Engineer: The target is a bacterial peptidase C39-like domain-containing protein, with this sequence: MIKVFTTKSKSKGENGNCLAASLASVLELQIEQIPQFENMTKDTWKDALFEWASKSGYAIRFTKNPPVGFAIGVGIHPEGEFHAVVVLNGEFFFDPNGSDEFYETHRYYIDAFHTDPSMQIPPYLDSGDGLIVQNAI

The starting antibody Fv, numbered sequentially along each chain, is: VH: EVKLEESGGGLVQPGGSMKLSCVASGFDSDDSAMNWVRQSPEKGLEWVAEILNLMGVVGTHYAESVKGRFTISRDDSKSSVYLQMNNLRPEDTGIYYCTRNEKIGMAYWGQGTLVTVSA VL: DIVLTQSPASLAVSLGQRATISCRASESLSRSKYNLLNWFQQKPGQPPKLLIYSASKLESGVPARFSGSGSGTDFSLNIHPMEEDDIAMYFCQQNKKYPPTFGGGTKLEIK

Co-folded model of the target and the binder:
């Protein structure tokens, strides 16, 4: 894990890229290597994430249970907006917006990790937790 | 203009089943937590279940007392949330409210539907 | 589960005076600079109505005579000046951890 900060903010009239920055932080990438998910709709970003991950040699899992290790925590900021941060064992670790402390209870997690590039690992959903990822493959 | 309307309550025997419905109207988005909260004289206000669509990921959570017996679901084409209640017990008796969050608070409440579980 | 203890269970306040209702949590409700505690009013035969969210933020349409304060484990709802319309049950509610939990309520009456 490396700390990658957001490069876009609503204070500058842009769509915030906290999801992209969190992915880059967990996977140790440059933010420019991540698709601009902040410019996608709620109906398209998940398929784009799974497609990018499959082509790039990463596995992606959406889960309600806290994953072991570094992952992305997704929730609603107390001011009412979607936000993604880096967690360690489900606990707040790093906010790509530069906040020292966070926020709201995480509603779900995105677990993203390296795979062998020679192996095709299909994206998967955590079963039995009551988490449904709409419009995913 | 926003409104939540519950239906489906009534009298049921212990061990029976019942399905509650909540129709939500006037809301701009599916991206909000919807809850069932029940109220009884014995236990006061008690959260029962939540269903949340956040950026197209739908998650559910249940009170431990109802887990495995109750199922919360949604049908966005009908702007509806449901609570399927199985293996009902006398302690499930109460007024069941459908609620919707705004930000982090339950800002919208229906009028409630009474569920009575009695022999 | 986080237990919320309200005090007093019942309170009578003269018109125009200050009513103060306390809520104590079994563990801290703080997350970052926010305190994840809400306050509700419930009149007979009606559902609860959200008054205060995040400990001190006034919900839209709620009169300014309502205010919330506190942090960590200790919170208060203040009503000043007390009016007849404020006769109701009042509940605190935490939204920090599943399950969200409610206080036992405080009955507020005119003295």
């Amino acid at each position: 894990m490396i700390k990658v900060f957001t490069t876009k903010s609503k204070s500058k009239g842009e769509n915030g890229n906290c999801l992209a920055a969190s992915l880059a932080s967990v996977l140790e990438l440059q933010i420019e290597q991540i698709p601009q998910f902040e410019n996608m709709t709620k109906d398209t970003w998940k398929d784009a994430l799974f497609e990018w991950a499959s082509k790039s040699g990463y596995a992606i899992r959406f889960t309600k249970n806290p994953p072991v290790g570094f992952a992305i925590g997704v929730g609603i900021h107390p001011e009412g907006e979607f936000h993604a941060v880096v967690v360690l064992n489900g606990e707040f670790f790093f906010d790509p917006n530069g906040s020292d402390e966070f926020y709201e209870t995480h509603r779900y997690y995105i677990d993203a990790f390296h795979t062998d590039p020679s192996m095709q690992i299909p994206p998967y959903l955590d079963s039995g937790d009551g988490l449904i990822v709409q419009n995913a493959i | 203009e926003v409104k939540l309307e519950e239906s489906g309550g009534g009298l049921v025997q212990p061990g029976g089943s019942m399905k509650l419905s909540c129709v939500a109207s006037g809301f701009d988005s599916d991206d909000s937590a919807m809850n069932w909260v029940r109220q009884s004289p014995e236990k006061g206000l008690e959260w029962v279940a939540e269903i949340l669509n956040l950026m197209g990921v739908v998650g559910t959570h249940y009170a431990e007392s109802v887990k495995g017996r109750f199922t919360i679901s949604r049908d966005d084409s009908k702007s509806s949330v449901y609570l399927q209640m199985n293996n009902l017990r006398p302690e499930d008796t109460g007024i069941y409210y459908c609620t919707r969050n705004e930000k982090i608070g339950m800002a919208y409440w229906g009028q409630g539907t009474l569920v009575t579980v009695s022999a | 589960d986080i237990v919320l203890t309200q005090s007093p269970a019942s309170l009578a306040v003269s018109l125009g005076q200050r009513a103060t209702i306390s809520c104590r949590a079994s563990e801290s409700l703080s997350r970052s600079k926010y305190n994840l505690l809400n306050w509700f009013q419930q009149k007979p035969g009606q559902p609860p109505k959200l008054l205060i969210y995040s400990a001190s933020k006034l919900e839209s349409g709620v009169p300014a005579r309502f205010s919330g304060s506190g942090s960590g484990t200790d919170f208060s709802l203040n009503i000043h000046p007390m009016e007849e319309d404020d006769i109701a049950m009042y509940f605190c509610q935490q939204n920090k951890k599943y399950p969200p939990t409610f206080g036992g309520g405080t009955k507020l009456e005119i003295k």

Analyst: Every structure and outcome here comes from computer prediction, with nothing measured in a lab.

Engineer: Is heavy N53->R, in CDR-H2, a neutral change as far as binding goes?

Analyst: No, it's predicted to be detrimental. Neither the starting design nor the variant settles into a reliable pose, so there are no contacts to explain the drop. We stay with the starting design.

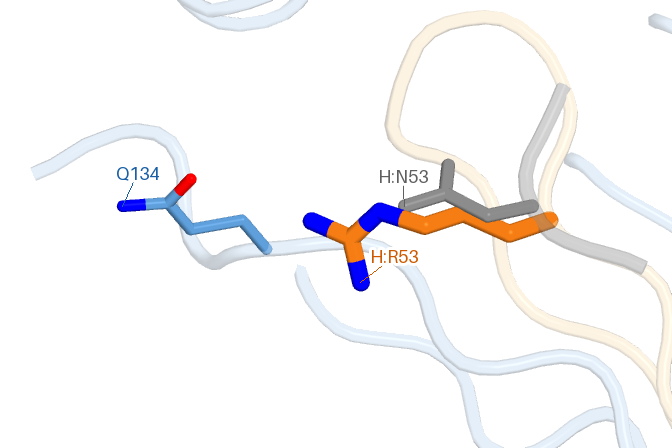
Heavy N53->R near target Q134, with the old side chain in gray, the new one in orange and target residues in blue. Each close-up shows one of several predicted models, with close polar atoms joined by dashes; only those that persist from model to model count as bonds in the text.

Engineer: If we make light Y98->F, in CDR-L3, do we lose affinity?

Analyst: No, we gain a great deal of predicted affinity. A credible pose emerges, with light F98 resting against target R107. The swap removes only a hydroxyl, so a plain aromatic ring may sit better beside that arginine, though there is no dependable earlier pose to compare. This variant becomes the current lead.

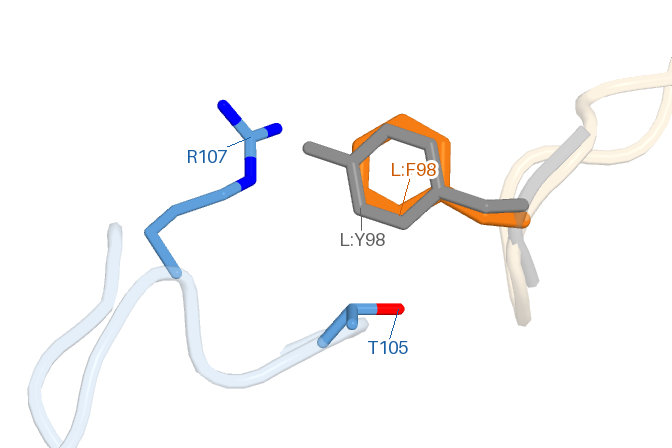
Light Y98->F with target T105 and R107.

Engineer: Can I order heavy G56->Q, in CDR-H2, without worrying about losing binding?

Analyst: No, predicted binding drops sharply. In the current lead, heavy G56 makes a backbone-to-backbone hydrogen bond with target Q134. With glutamine, the binder can no longer be placed reliably. Glycine allows close approaches and backbone angles that other residues resist, and this loop probably needs that freedom.

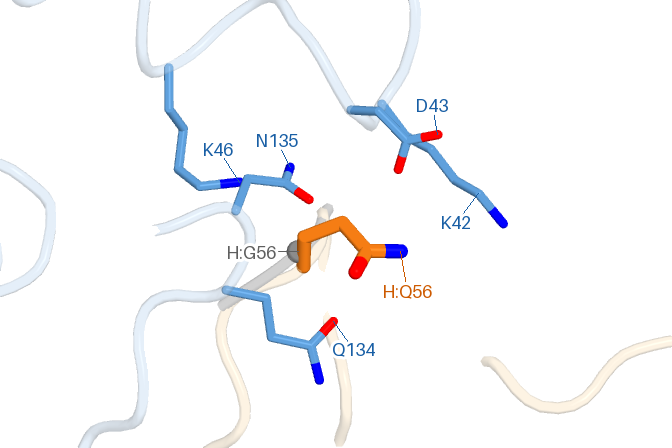
Heavy G56->Q with target K42, K46 and Q134.

Engineer: With heavy M55->Q, next door, does the binder become less sticky toward the target?

Analyst: Yes, less sticky in the prediction. Heavy M55 lies against target K42, W45 and F82, and its backbone hydrogen-bonds to target W45. Glutamine keeps that bond and both aromatic neighbours but loses target K42. A polar amide is probably a poorer match for those rings than methionine's flexible, greasy side chain, so methionine stays.

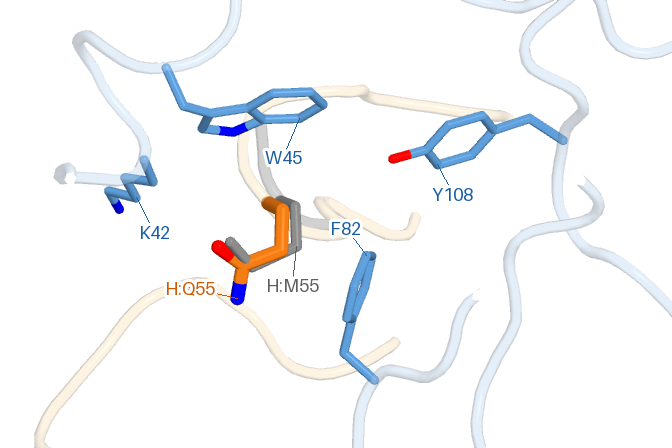
Heavy M55->Q with target K42, W45 and F82.

Engineer: Are heavy L52->E and heavy G56->T together, both in CDR-H2, neutral for binding?

Analyst: No, they're predicted to be highly detrimental. Heavy L52 makes nonpolar contact with target I76 and R107, whereas the glutamate forms salt bridges with target K64 and R107. The threonine trades glycine's bond to target Q134 for hydrogen bonds with target K42 and K46.

The pose shifts, and although other contacts form, three existing links break: heavy E50 to target R107, heavy N53 to target Q134, and heavy V58 to the backbone of target I132. The new polar contacts apparently don't make up for that, but I can't divide the blame between the swaps.

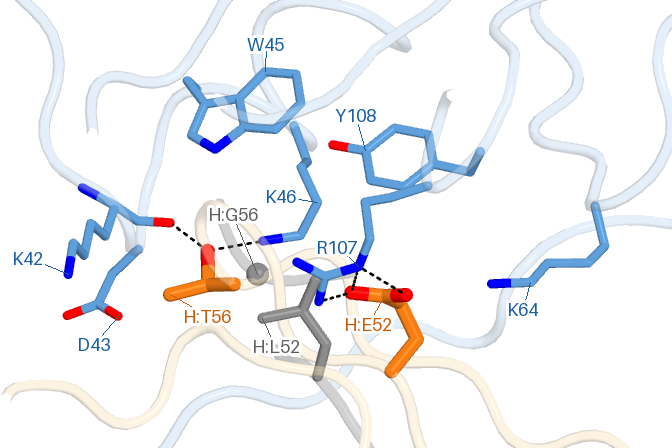
Heavy L52->E and heavy G56->T with target K42, K46, K64 and R107.

Engineer: If we make heavy G56->R along with light R31->T, in CDR-L1, do we lose affinity?

Analyst: Yes, predicted affinity falls steeply. Light R31 normally hydrogen-bonds to the backbone of target Y103 and leans on target Y103 and E104, while heavy G56 holds target Q134. The variant has no trustworthy pose. Losing glycine could be enough, as with glutamine, but the light swap's share is unknown.

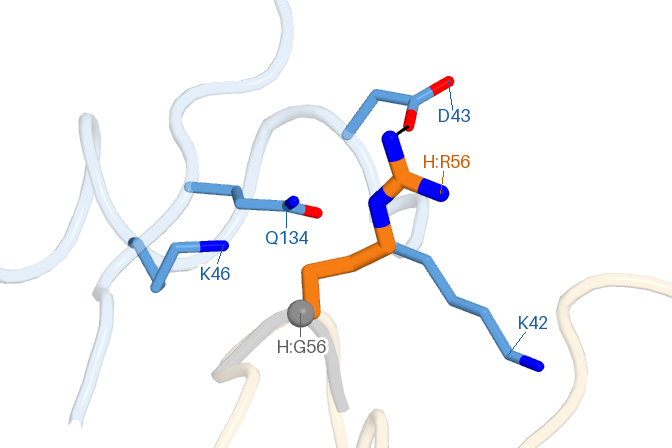
Heavy G56->R with target K42, D43, K46 and Q134.

Engineer: Can I order heavy L52->V with heavy V58->L, both in CDR-H2, without risking binding?

Analyst: No, binding is predicted to drop. The shorter valine at heavy 52 still meets target R107 but no longer reaches target I76. Leucine at heavy 58 keeps the backbone bond to target I132 and the contact with target Q134, and adds packing against target I132. Contacts also appear elsewhere, including heavy T60 with target K64, so the contacts don't readily explain the loss. The current lead stands.

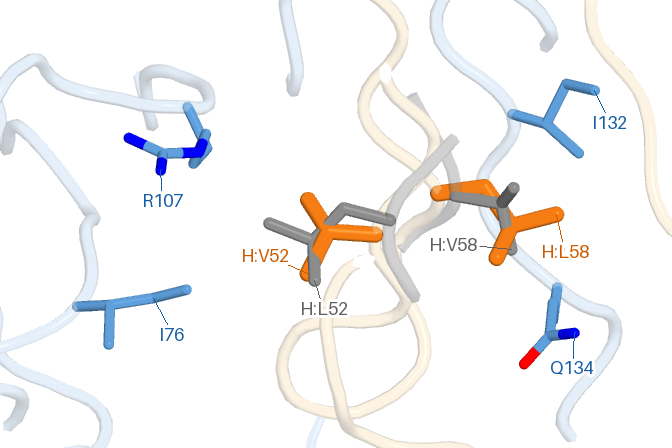
Heavy L52->V and heavy V58->L with target I76, R107, I132 and Q134.

Engineer: With light R31->S and light S32->G, both in CDR-L1, does the binder become less sticky?

Analyst: No, it's predicted to become stickier. Serine gives up arginine's contacts with target Y103 and E104 and hydrogen-bonds to the backbone of target F102. Light S32 sat against target E101, while the glycine only grazes target D100 and E101.

Meanwhile light Y34 gains contact with target E101, light L36 with target P78, and heavy framework H61 with target R107. Smaller residues may let the loop settle so that its neighbours fit better, though neither swap can be credited alone. Both join light F98 in the current lead.

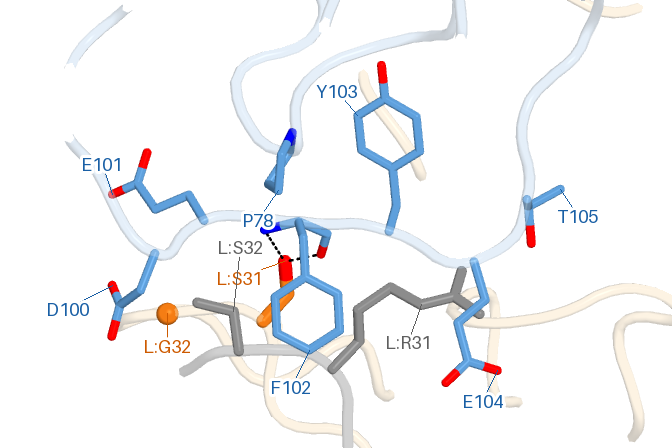
Light R31->S and light S32->G with target D100, E101, F102 and Y103.

Engineer: Is heavy M55->W plus heavy V58->L a neutral change?

Analyst: No, it's strongly detrimental in the prediction. Methionine's contacts with target K42, W45 and F82 vanish, and tryptophan merely brushes target K46. The leucine loses valine's hold on target I132 and Q134, ending up just within reach of target L131. Leucine kept the backbone bond in the earlier pairing, so I suspect the bulky, rigid tryptophan dislodges the loop, but it isn't tested alone.

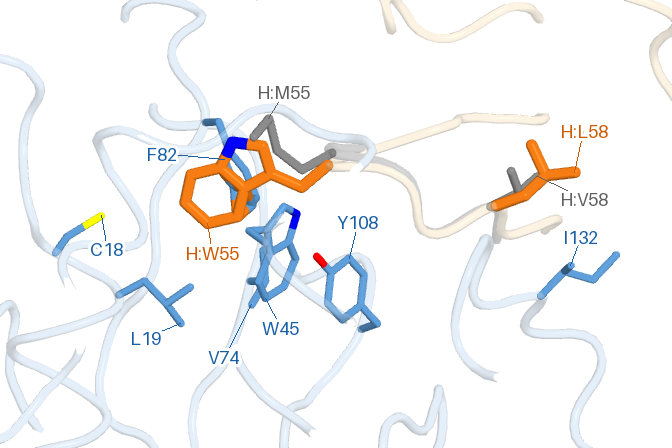
Heavy M55->W and heavy V58->L with target W45, F82 and I132.

Engineer: If we make heavy D28->T, in CDR-H1, and light L36->M, in CDR-L1, do we lose affinity?

Analyst: No, predicted affinity is roughly kept. Heavy 28 has no consistent target contact either way, and methionine covers target P78 as leucine does, a reasonable exchange of nonpolar side chains. Heavy M55 loses contact with target K42 and light K57 loses its salt bridge to target E79, with little net effect. Without a gain, neither swap is carried forward.

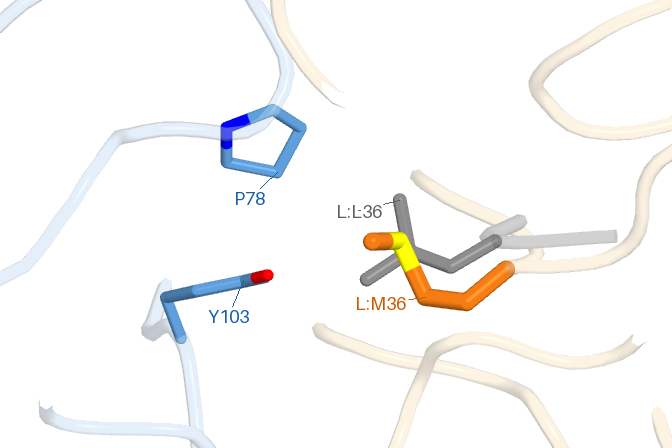
Light L36->M with target P78 and Y103.

Engineer: On the current lead, with its altered CDR-L1, can I order heavy L52->V and heavy V58->L without losing binding?

Analyst: No, binding likely drops here too, the prediction says. At heavy 52, both leucine and valine touch target R107. At heavy 58, leucine keeps the backbone bond to target I132, but its packing moves from target Q134 to I132. Heavy K103 also gains contact with target E79. These small changes give no clear cause, yet the pair fares worse in both backgrounds.

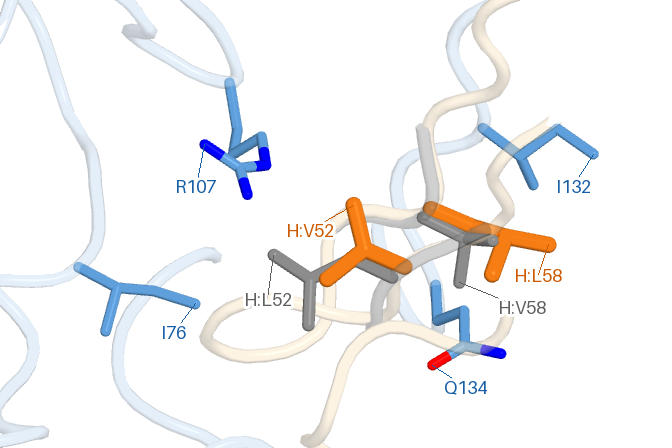
Heavy L52->V and heavy V58->L with target I76, R107, I132 and Q134.

Engineer: With light K33->R, in CDR-L1, and light F98->Y, does the binder become less sticky?

Analyst: Yes, far less sticky in the prediction. Light K33 hardly reaches target E101, whereas arginine forms a salt bridge with it. Light F98 lies against target T105 and R107, with a backbone hydrogen bond to target T105. Tyrosine still touches target T105 but loses that bond, and hydrogen-bonds to target R107 instead of packing against it.

Heavy H61 also comes off target R107, and light L36 off target P78. The earlier single swap makes tyrosine the likelier cause, although the arginine may contribute. We keep the current lead.

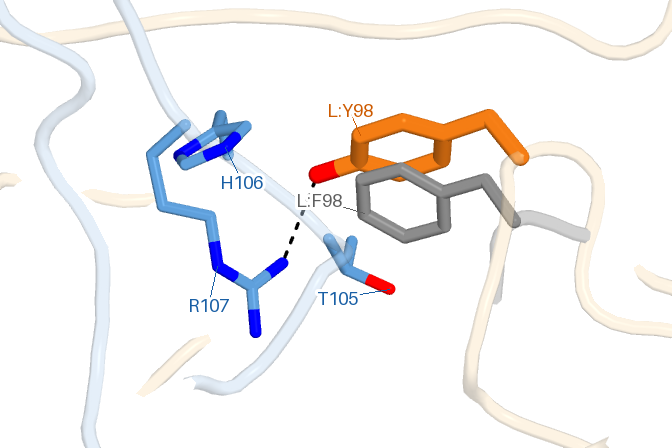
Light F98->Y with target T105, H106 and R107.

Engineer: Is heavy N53->E neutral as far as binding goes?

Analyst: No, it's predicted to be detrimental. Asparagine hydrogen-bonds to target Q134, while glutamate turns to target K42 and forms a salt bridge. Heavy D30 then loses its own salt bridge to that lysine, and heavy M55 loses its contact there. Light K33 gains a bridge to target E101, but that doesn't rescue the variant. Since arginine also fared worse at heavy 53, the position seems to prefer a short, neutral hydrogen-bonding residue to either long, charged one.

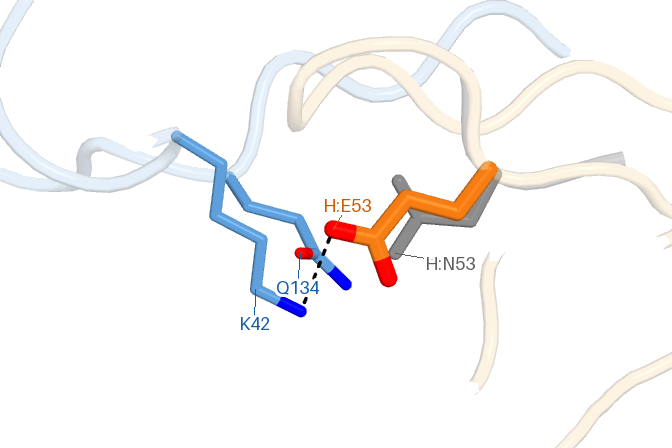
Heavy N53->E with target K42 and Q134.

Engineer: If we make heavy G59->K, in CDR-H2, and light K96->Y, in CDR-L3, do we lose affinity?

Analyst: Yes, predicted affinity falls heavily. Heavy G59 only skims target L131, and light K96 lies along target E104 with a backbone hydrogen bond to target T105. After the swaps, no reliable pose remains. Crowding at the glycine or losing a positive charge beside target E104 could each be responsible.

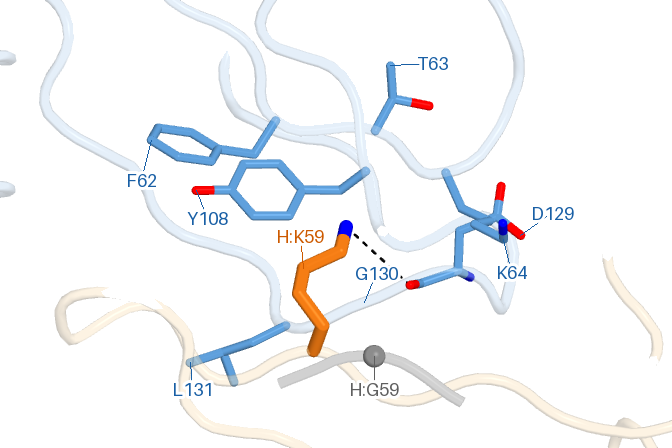
Heavy G59->K with target F62, K64 and L131.

Engineer: Which design comes out best overall?

Analyst: The current lead, carrying light Y98->F, R31->S and S32->G. It is predicted to bind far better than the start, though its modelled interface is only moderately certain. Its sequence is: VH: EVKLEESGGGLVQPGGSMKLSCVASGFDSDDSAMNWVRQSPEKGLEWVAEILNLMGVVGTHYAESVKGRFTISRDDSKSSVYLQMNNLRPEDTGIYYCTRNEKIGMAYWGQGTLVTVSA VL: DIVLTQSPASLAVSLGQRATISCRASESLSSGKYNLLNWFQQKPGQPPKLLIYSASKLESGVPARFSGSGSGTDFSLNIHPMEEDDIAMYFCQQNKKFPPTFGGGTKLEIK

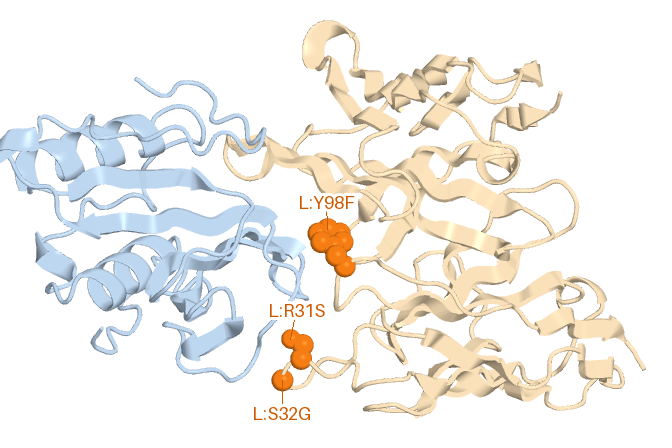
The final complex, with the target in pale blue, the binder in pale orange and side chains that differ from the start as orange spheres.

Engineer: What does this target want from a binder?

Analyst: The predictions favor keeping CDR-H2 intact. Heavy L54, M55 and V57 supply nonpolar side chains to a surface that includes target W45, F62, I76, F82 and Y108, though of these only M55 is tested. Heavy G56 and V58 pair with the backbone of target Q134 and I132, and heavy N53 adds a neutral hydrogen bond. Heavy D30 and E50 offer acids to target K42 and R107.

On the light chain, they favor phenylalanine at 98 against target T105 and R107, and small residues at 31 and 32 together. Light Y34 and a nonpolar residue at 36 cover target P78, while light K57 and K97 meet target E79 and E104.

They argue against a side chain at heavy 56, a polar or very bulky replacement at heavy 55, long charged residues at heavy 53, tyrosine at light 98, and heavy V52 paired with L58. An added salt bridge is no guarantee either: the variants that gain one while disturbing existing contacts are predicted to bind worse.